A helical surface that mixes oily side chains with acidic ones poses an awkward chemical problem: a binder has to shield the first kind from water without stranding the second. Here that surface belonged to succinate dehydrogenase assembly factor 2 from Rudaea sp., possibly a single domain of it, and the binder was a 124-residue nanobody.

Target sequence: MRELDQLLGWWLDARYERAGTEAKAAFAELLEQPDPELWHWLQGHGAPSDVRWRAVIDEIRTRDHV

Starting nanobody: QVQLVESGGGLVQAGGSLRLSCAASRRISSFFAVAWFRQAPGKEREFVAKIDIILDTTTYGDSVKGRFTISRDKGKNTVYLQMDSLKPEDTAVYYCAAGSTRSRGFYTEDYDYWGQGTQVTVSS

Co-folded model of the target and the binder:
């Protein structure tokens, strides 16, 4: 799904290298999640139960304000 | 402006080894995957190996599995292809490719950026 690639690609390009070990692990785990779940969360329709995943999702959703 | 530059190609006898390098002008972590493809004269580009940068997993084409190893240097913008037990059938131009999508990475269209290629020739 190209839209997901662009959203996740933003975090990869803008955040990954400077992210701490916890955030890097969370991002890697998110990459293994099904596209429908990622899309659901990134559209603001629910949230992952994992607080580390939620933090990454929230950064992506607010990228225009950073 | 992503640039990929392959090096390490050359002439080697069958059974020998070569190590190819792919230097990227951007951090390797800017890509979801980096791969090696090869093209023998008169044939289409063939998938050789890929590394998923974030997941740190490797995948190999059937014809090279067990003989070739893809790796990267964490902290450098370089991906390597160690080629052991080389055969004349491995003779080809080897290309480095990088993708900014989460594609599976077996096809040339899965990659956005390509190097110029490095010639590997394996003599009997």
């Amino acid at each position: 799904m190209r839209e997901l690639d662009q959203l996740l690609g933003w975090w990869l390009d803008a955040r990954y290298e400077r992210a701490g070990t916890e955030a890097k692990a969370a991002f890697a785990e998110l990459l293994e999640q099904p596209d429908p779940e990622l899309w659901h969360w990134l559209q603001g329709h629910g949230a992952p139960s994992d607080v580390r995943w939620r933090a990454v999702i929230d950064e992506i959703r607010t990228r225009d304000h950073v | 402006q992503v640039q990929l530059v392959e090096s390490g190609g050359g002439l080697v006898q069958a059974g020998g080894s070569l190590r190819l390098s792919c230097a990227a002008s951007r951090r390797i972590s800017s890509f979801f995957a980096v791969a090696w493809f090869r093209q023998a004269p008169g044939k289409e580009r063939e998938f050789v190996a890929k590394i998923d940068i974030i997941l740190d997993t490797t995948t190999y084409g059937d014809s090279v599995k067990g003989r070739f190893t893809i790796s990267r240097d964490k902290g450098k913008n370089t991906v390597y292809l160690q080629m052991d037990s080389l055969k004349p059938e491995d003779t080809a131009v080897y290309y480095c490719a990088a993708g900014s999508t989460r594609s599976r990475g077996f096809y040339t269209e899965d990659y956005d950026y390509w190097g110029q290629g490095t010639q590997v020739t394996v003599s009997s």

Every structure and binding outcome below was computed, not measured. Residues are numbered sequentially along each chain, not by an antibody scheme. Each variant was made from the parent sequence, meaning the best nanobody up to that point. The starting design could not be placed on the target with confidence.

## Variant 1: Phe31 and Arg102

Changing the binder's Phe31 to Asp and Arg102 to Trp gave a weaker predicted binder than the parent sequence. Binding loop CDR1 gained a negative charge and CDR3 lost a positive one, but no reliable complex emerged to explain the result.

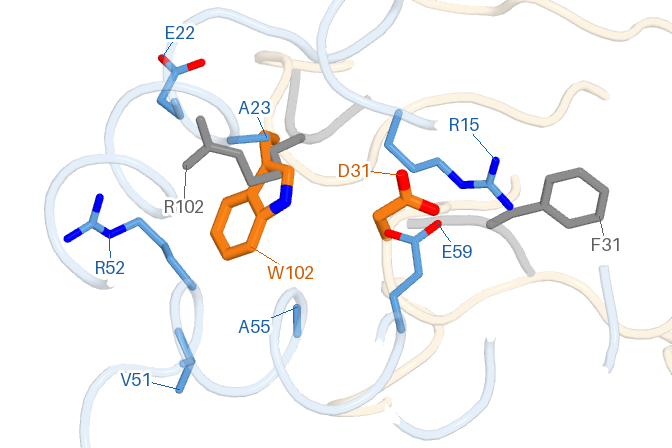
Phe31 to Asp and Arg102 to Trp (old side chains gray, new orange), with the old binder overlaid on the new pose near target Arg15, Glu22 and Arg52 (blue). Each close-up shows one of several predicted models, with close polar atoms joined by dashes; the text follows the consensus of the predictions, so the two can differ.

## Variant 2: Phe32

With Phe32 changed to His in CDR1, modelled engagement was worse. Histidine offered a smaller, more polar ring, but its position on the target was uncertain.

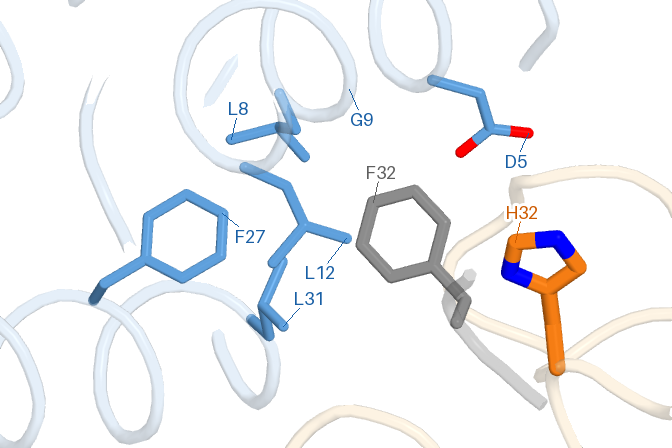
Phe32 to His, near target Leu8, Leu12 and Phe27.

## Variant 3: Arg27 and Phe32

After Arg27 to Leu and Phe32 to Leu, the binder was predicted to hold on more loosely. CDR1 gave up both a charge and an aromatic ring, and no dependable contacts showed which mattered.

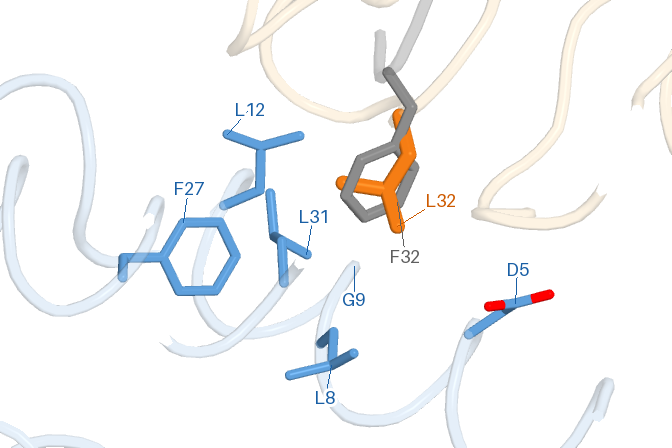
Phe32 to Leu, near target Leu8, Leu12 and Leu31.

## Variant 4: Arg27

The model suggested that Arg27 to Lys left recognition about the same. The substitution preserved the positive charge, left the placement unresolved and was not kept.

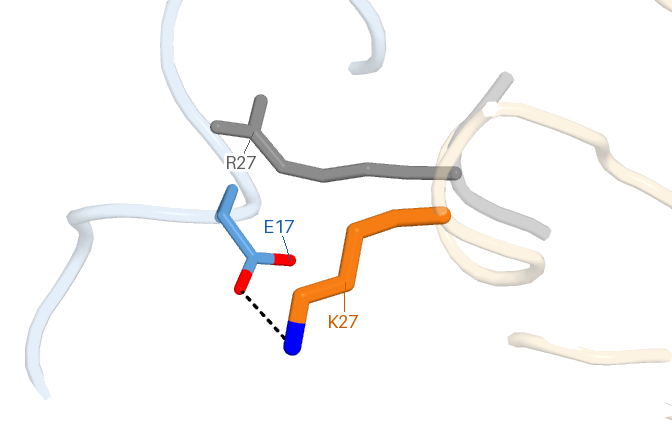
Arg27 to Lys, near target Glu17.

## Variant 5: Ser30 and Arg102

With Ser30 to Thr in CDR1 and Arg102 to Thr in CDR3, predicted engagement faded. Both positions took a small, branched side chain, but the complex was too uncertain to interpret.

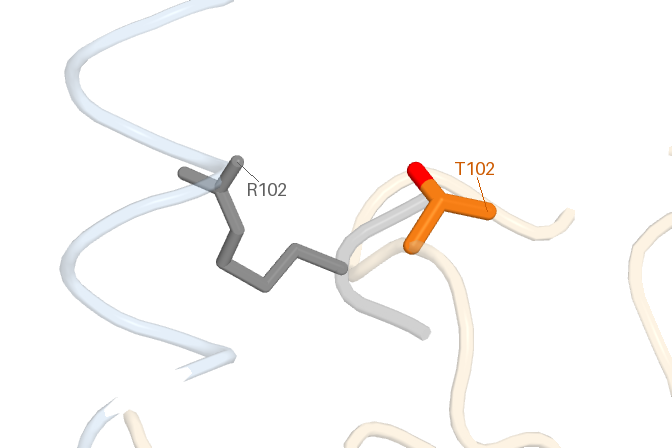
Arg102 to Thr, with the old binder overlaid on the new pose and no target residue nearby.

## Variant 6: Phe32 and Arg102

The variant carrying Phe32 to Val and Arg102 to Leu was computed to be the weaker binder. Aliphatic side chains can suit an oily surface, but these brought no settled binding mode.

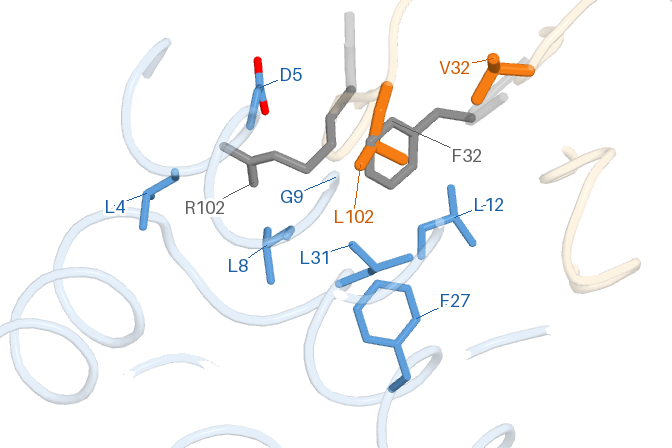
Phe32 to Val and Arg102 to Leu, near target Asp5, Leu8 and Leu31.

## Variant 7: Arg27 and Phe32

With Arg27 to Lys and Phe32 to Pro in place, the target was engaged less well in the model. Lysine alone had been neutral, so suspicion fell on proline, which restricts the backbone, although no reliable contacts supported this.

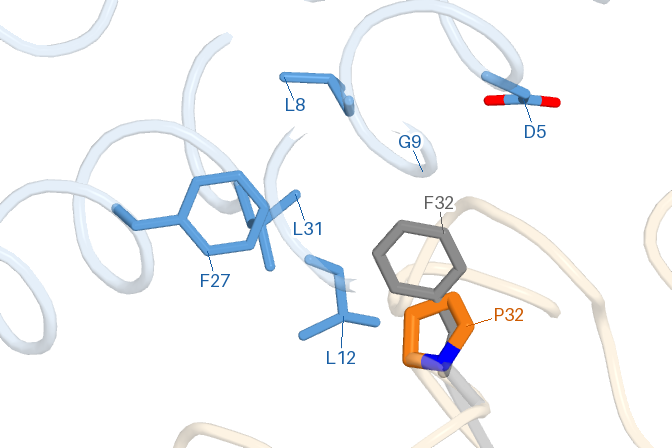
Phe32 to Pro, near target Leu8, Gly9 and Leu12.

## Variant 8: Phe32 and Arg102

After Phe32 to Ile and Arg102 to Ser, the expected hold was looser. The placement was again too doubtful to say why, and the starting design remained the parent sequence.

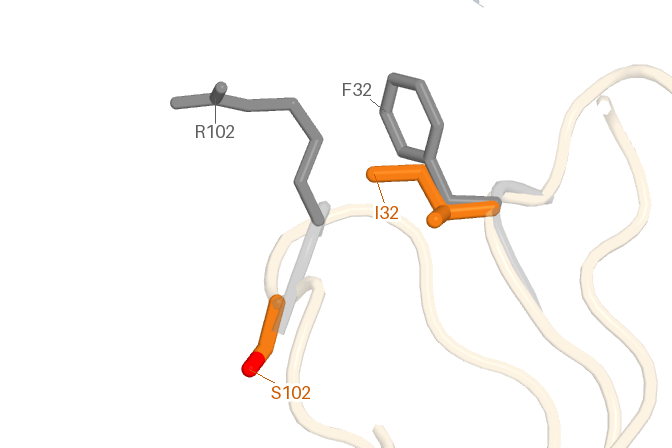
Phe32 to Ile and Arg102 to Ser, with the old binder overlaid on the new pose and no target residue nearby.

## Variant 9: Ile54 and Leu55

The model suggested that Ile54 to Val and Leu55 to Gly, both in CDR2, greatly enhanced recognition. A well-defined complex appeared for the first time. Val54 nestled against the target's Tyr16, Phe27, Ala28 and Leu31, while the Gly55 backbone hydrogen-bonded to Tyr16.

Trimming the loop may have let it settle onto this hydrophobic patch. Both substitutions were carried forward.

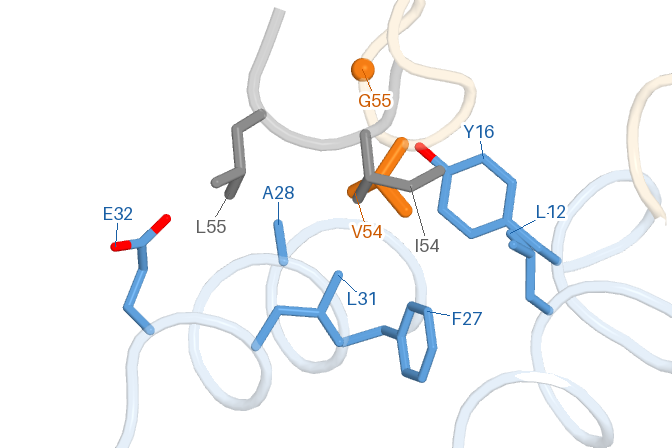
Ile54 to Val and Leu55 to Gly, near target Tyr16, Phe27, Ala28 and Leu31.

## Variant 10: Ser100 and Phe106

With Ser100 to Leu and Phe106 to Tyr in CDR3, predicted engagement strengthened. Before and after, position 100 only grazed the target's Asp5 and position 106 had no lasting partner, so the contacts did not explain the gain. Both substitutions joined the parent sequence.

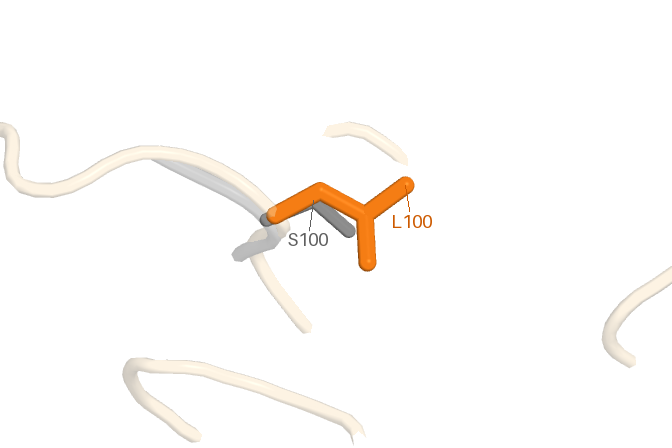
Ser100 to Leu, with no target residue close enough to draw.

## Variant 11: Val54 and Arg102

Changing Val54 to Asn and Arg102 to Tyr gave a far weaker predicted binder, with no reliable placement. In the parent sequence, Arg102 formed salt bridges with the target's Asp5 and Asp35, made a backbone hydrogen bond to Asp5, and lay against Leu8 and Leu31.

Tyrosine could not replace that charge, and asparagine put a polar amide where valine had met the hydrophobic patch. Either could have caused the loss.

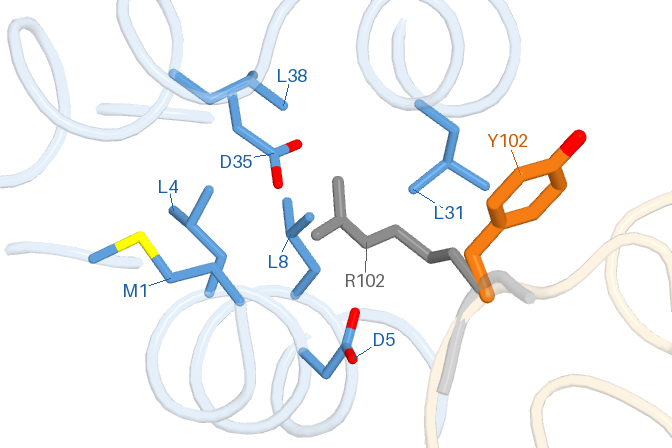
Arg102 to Tyr, overlaid on the earlier pose near target Asp5, Leu8 and Asp35.

## Variant 12: Ile53 and Arg102

With Ile53 to Met in CDR2 and Arg102 to Leu, modelled engagement was far worse, and the complex became uncertain. Ile53 had only brushed the target's Leu12 and Tyr16, so losing arginine's salt bridges seemed the likelier cause, though the two were not tested separately.

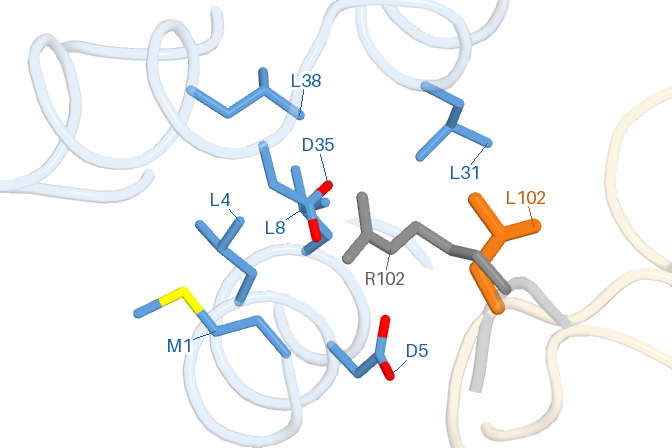
Arg102 to Leu, overlaid on the earlier pose near target Asp5, Leu31 and Asp35.

## Variant 13: Ala33

After Ala33 to Lys in CDR1, the binder was predicted to hold on more tightly, and the substitution was kept. Neither residue made a persistent target contact. Extra positive charge might complement this acidic site from a distance, but the contacts offered no explanation.

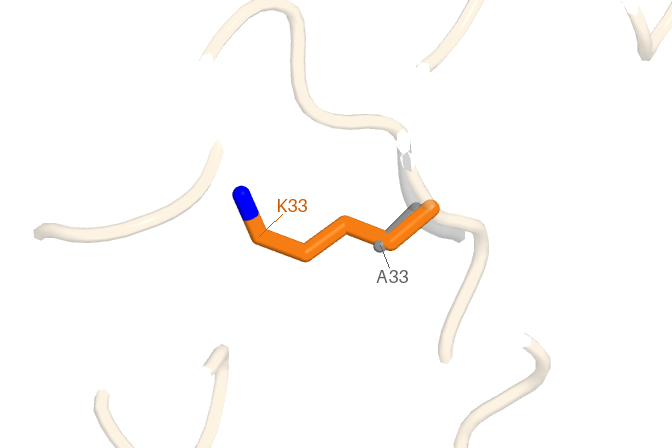
Ala33 to Lys, with no target residue close enough to draw.

## Variant 14: Val54 and Gly55

The model suggested that Val54 to Ile and Gly55 to Leu, which restored the original CDR2, severely hindered recognition. Ile54 kept valine's partners and also reached the target's Leu12. However, position 55 lost its hydrogen bond to Tyr16, and the binder's Arg102 lost its backbone bond to Asp5. The bulkier loop may have nudged the whole nanobody out of register.

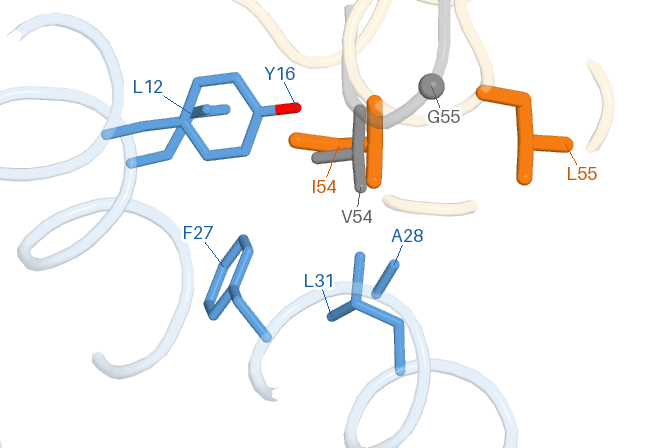
Val54 to Ile and Gly55 to Leu, near target Leu12, Tyr16 and Phe27.

## Variant 15: Gly55

With Gly55 to Ser alone, predicted engagement weakened. Position 55 lost its bond to the target's Tyr16, which paired with the binder's Val54 backbone instead. Even a small side chain seemed to disturb the loop, perhaps because glycine allows a closer approach or unusual backbone angles.

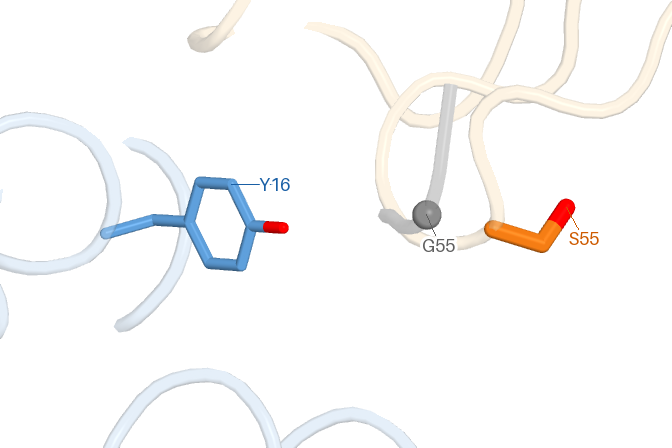
Gly55 to Ser, near target Tyr16.

## Variant 16: Phe32

The Phe32 to Gly variant was computed to be a much weaker binder and could no longer be placed reliably. The ring had rested on the target's Leu8, Gly9, Leu12 and Leu31. A glycine in a helix leaves room for a large partner, so removing the ring probably emptied a hollow over Gly9, and may also have loosened CDR1.

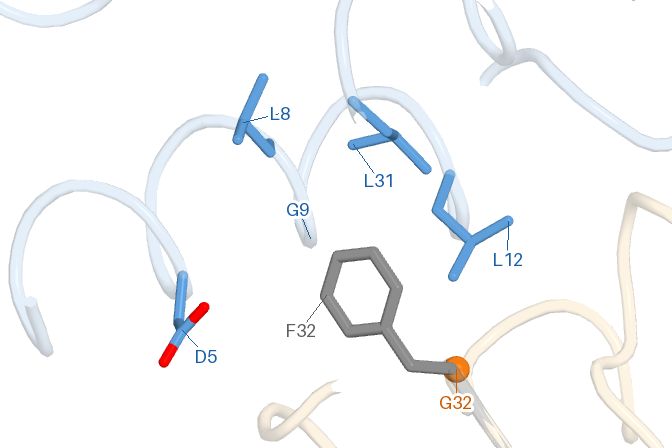
Phe32 to Gly, overlaid on the earlier pose near target Leu8, Gly9, Leu12 and Leu31.

## Variant 17: Ile53 and Gly55

With Ile53 to Met and Gly55 to Arg in place, modelled engagement was far worse. Arg55 gained a salt bridge to the target's Glu32, but Tyr16 again switched its hydrogen bond to the binder's Val54. Met53 skimmed Tyr16 and no longer reached Leu12. The new charge pair apparently could not offset the other changes.

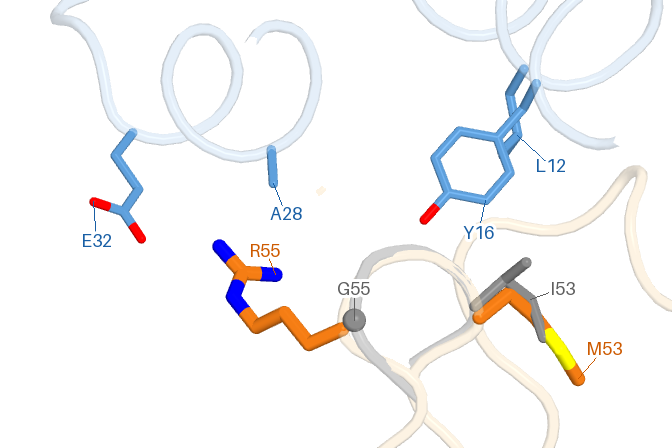
Ile53 to Met and Gly55 to Arg, near target Leu12, Tyr16 and Glu32.

## Variant 18: Val54 and Thr101

After Val54 to Met and Thr101 to Val, the expected hold was far looser, with no trustworthy complex. Methionine may have been too long for valine's niche, while position 101 in CDR3, which had sat against the target's Asp5, lost its hydroxyl. Neither effect was isolated.

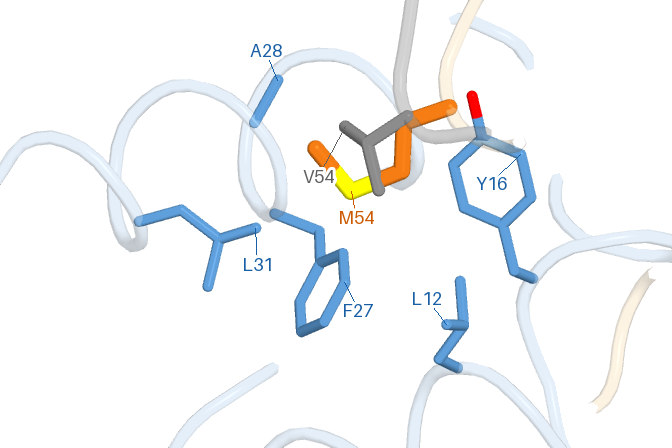
Val54 to Met, near target Tyr16, Phe27 and Leu31.

## Variant 19: Arg27 and Thr101

The model suggested that Arg27 to Asn and Thr101 to Gly hindered recognition. At position 27, a salt bridge with the target's Glu17 became a hydrogen bond, and Gly101 kept only a glancing contact with Asp5. Both losses plausibly contributed.

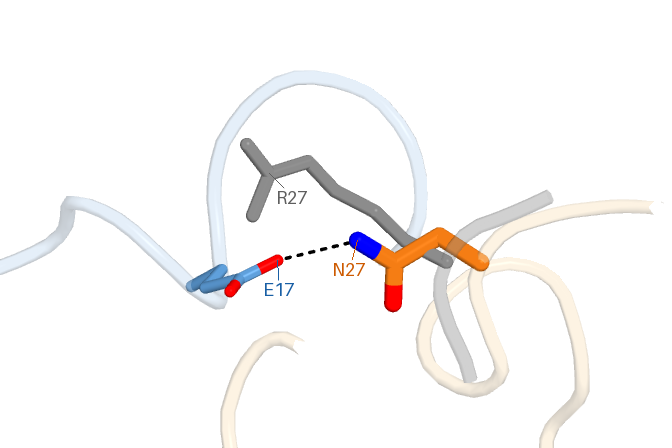
Arg27 to Asn, near target Glu17.

## What this target wants

The best design was variant 13, predicted to bind far better than the start. It carried Ala33 to Lys, Ile54 to Val, Leu55 to Gly, Ser100 to Leu and Phe106 to Tyr.

Final nanobody: QVQLVESGGGLVQAGGSLRLSCAASRRISSFFKVAWFRQAPGKEREFVAKIDIVGDTTTYGDSVKGRFTISRDKGKNTVYLQMDSLKPEDTAVYYCAAGLTRSRGYYTEDYDYWGQGTQVTVSS

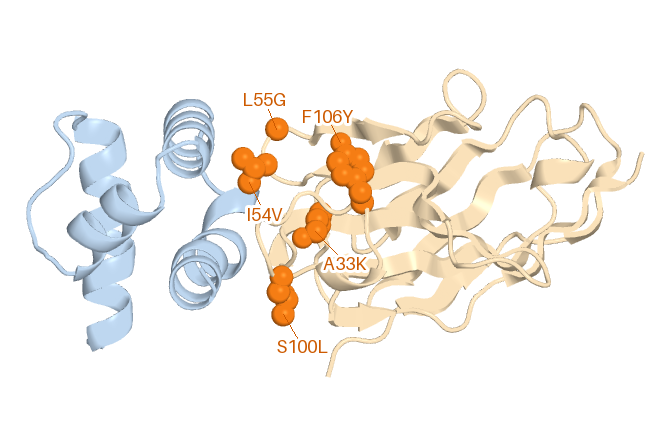
The final complex, with the target pale blue, the binder pale orange and side chains that differ from the start as orange spheres.

The predictions favored two hydrophobic anchors on the binder: aromatic Phe32 over the target's Leu8, Gly9, Leu12 and Leu31, and compact Val54 against Tyr16, Phe27, Ala28 and Leu31. Next door they favored Gly55, with its backbone bonded to Tyr16.

The target's acids were met by positive or polar partners. The binder's Arg102 bridged Asp5 and Asp35, Thr101 rested on Asp5, and Ser30 hydrogen-bonded to Asp13. The target's Glu17 took a salt bridge from Arg27 and hydrogen bonds from Ser29 and the backbone of framework Gly75. Lys33 and the Leu100–Tyr106 pair were also favored, with little or no direct contact.

The predictions argued against giving position 55 a side chain or replacing Phe32. Less directly, since these came in paired substitutions, they also argued against a larger or polar residue at 54 and against removing the charge at 102.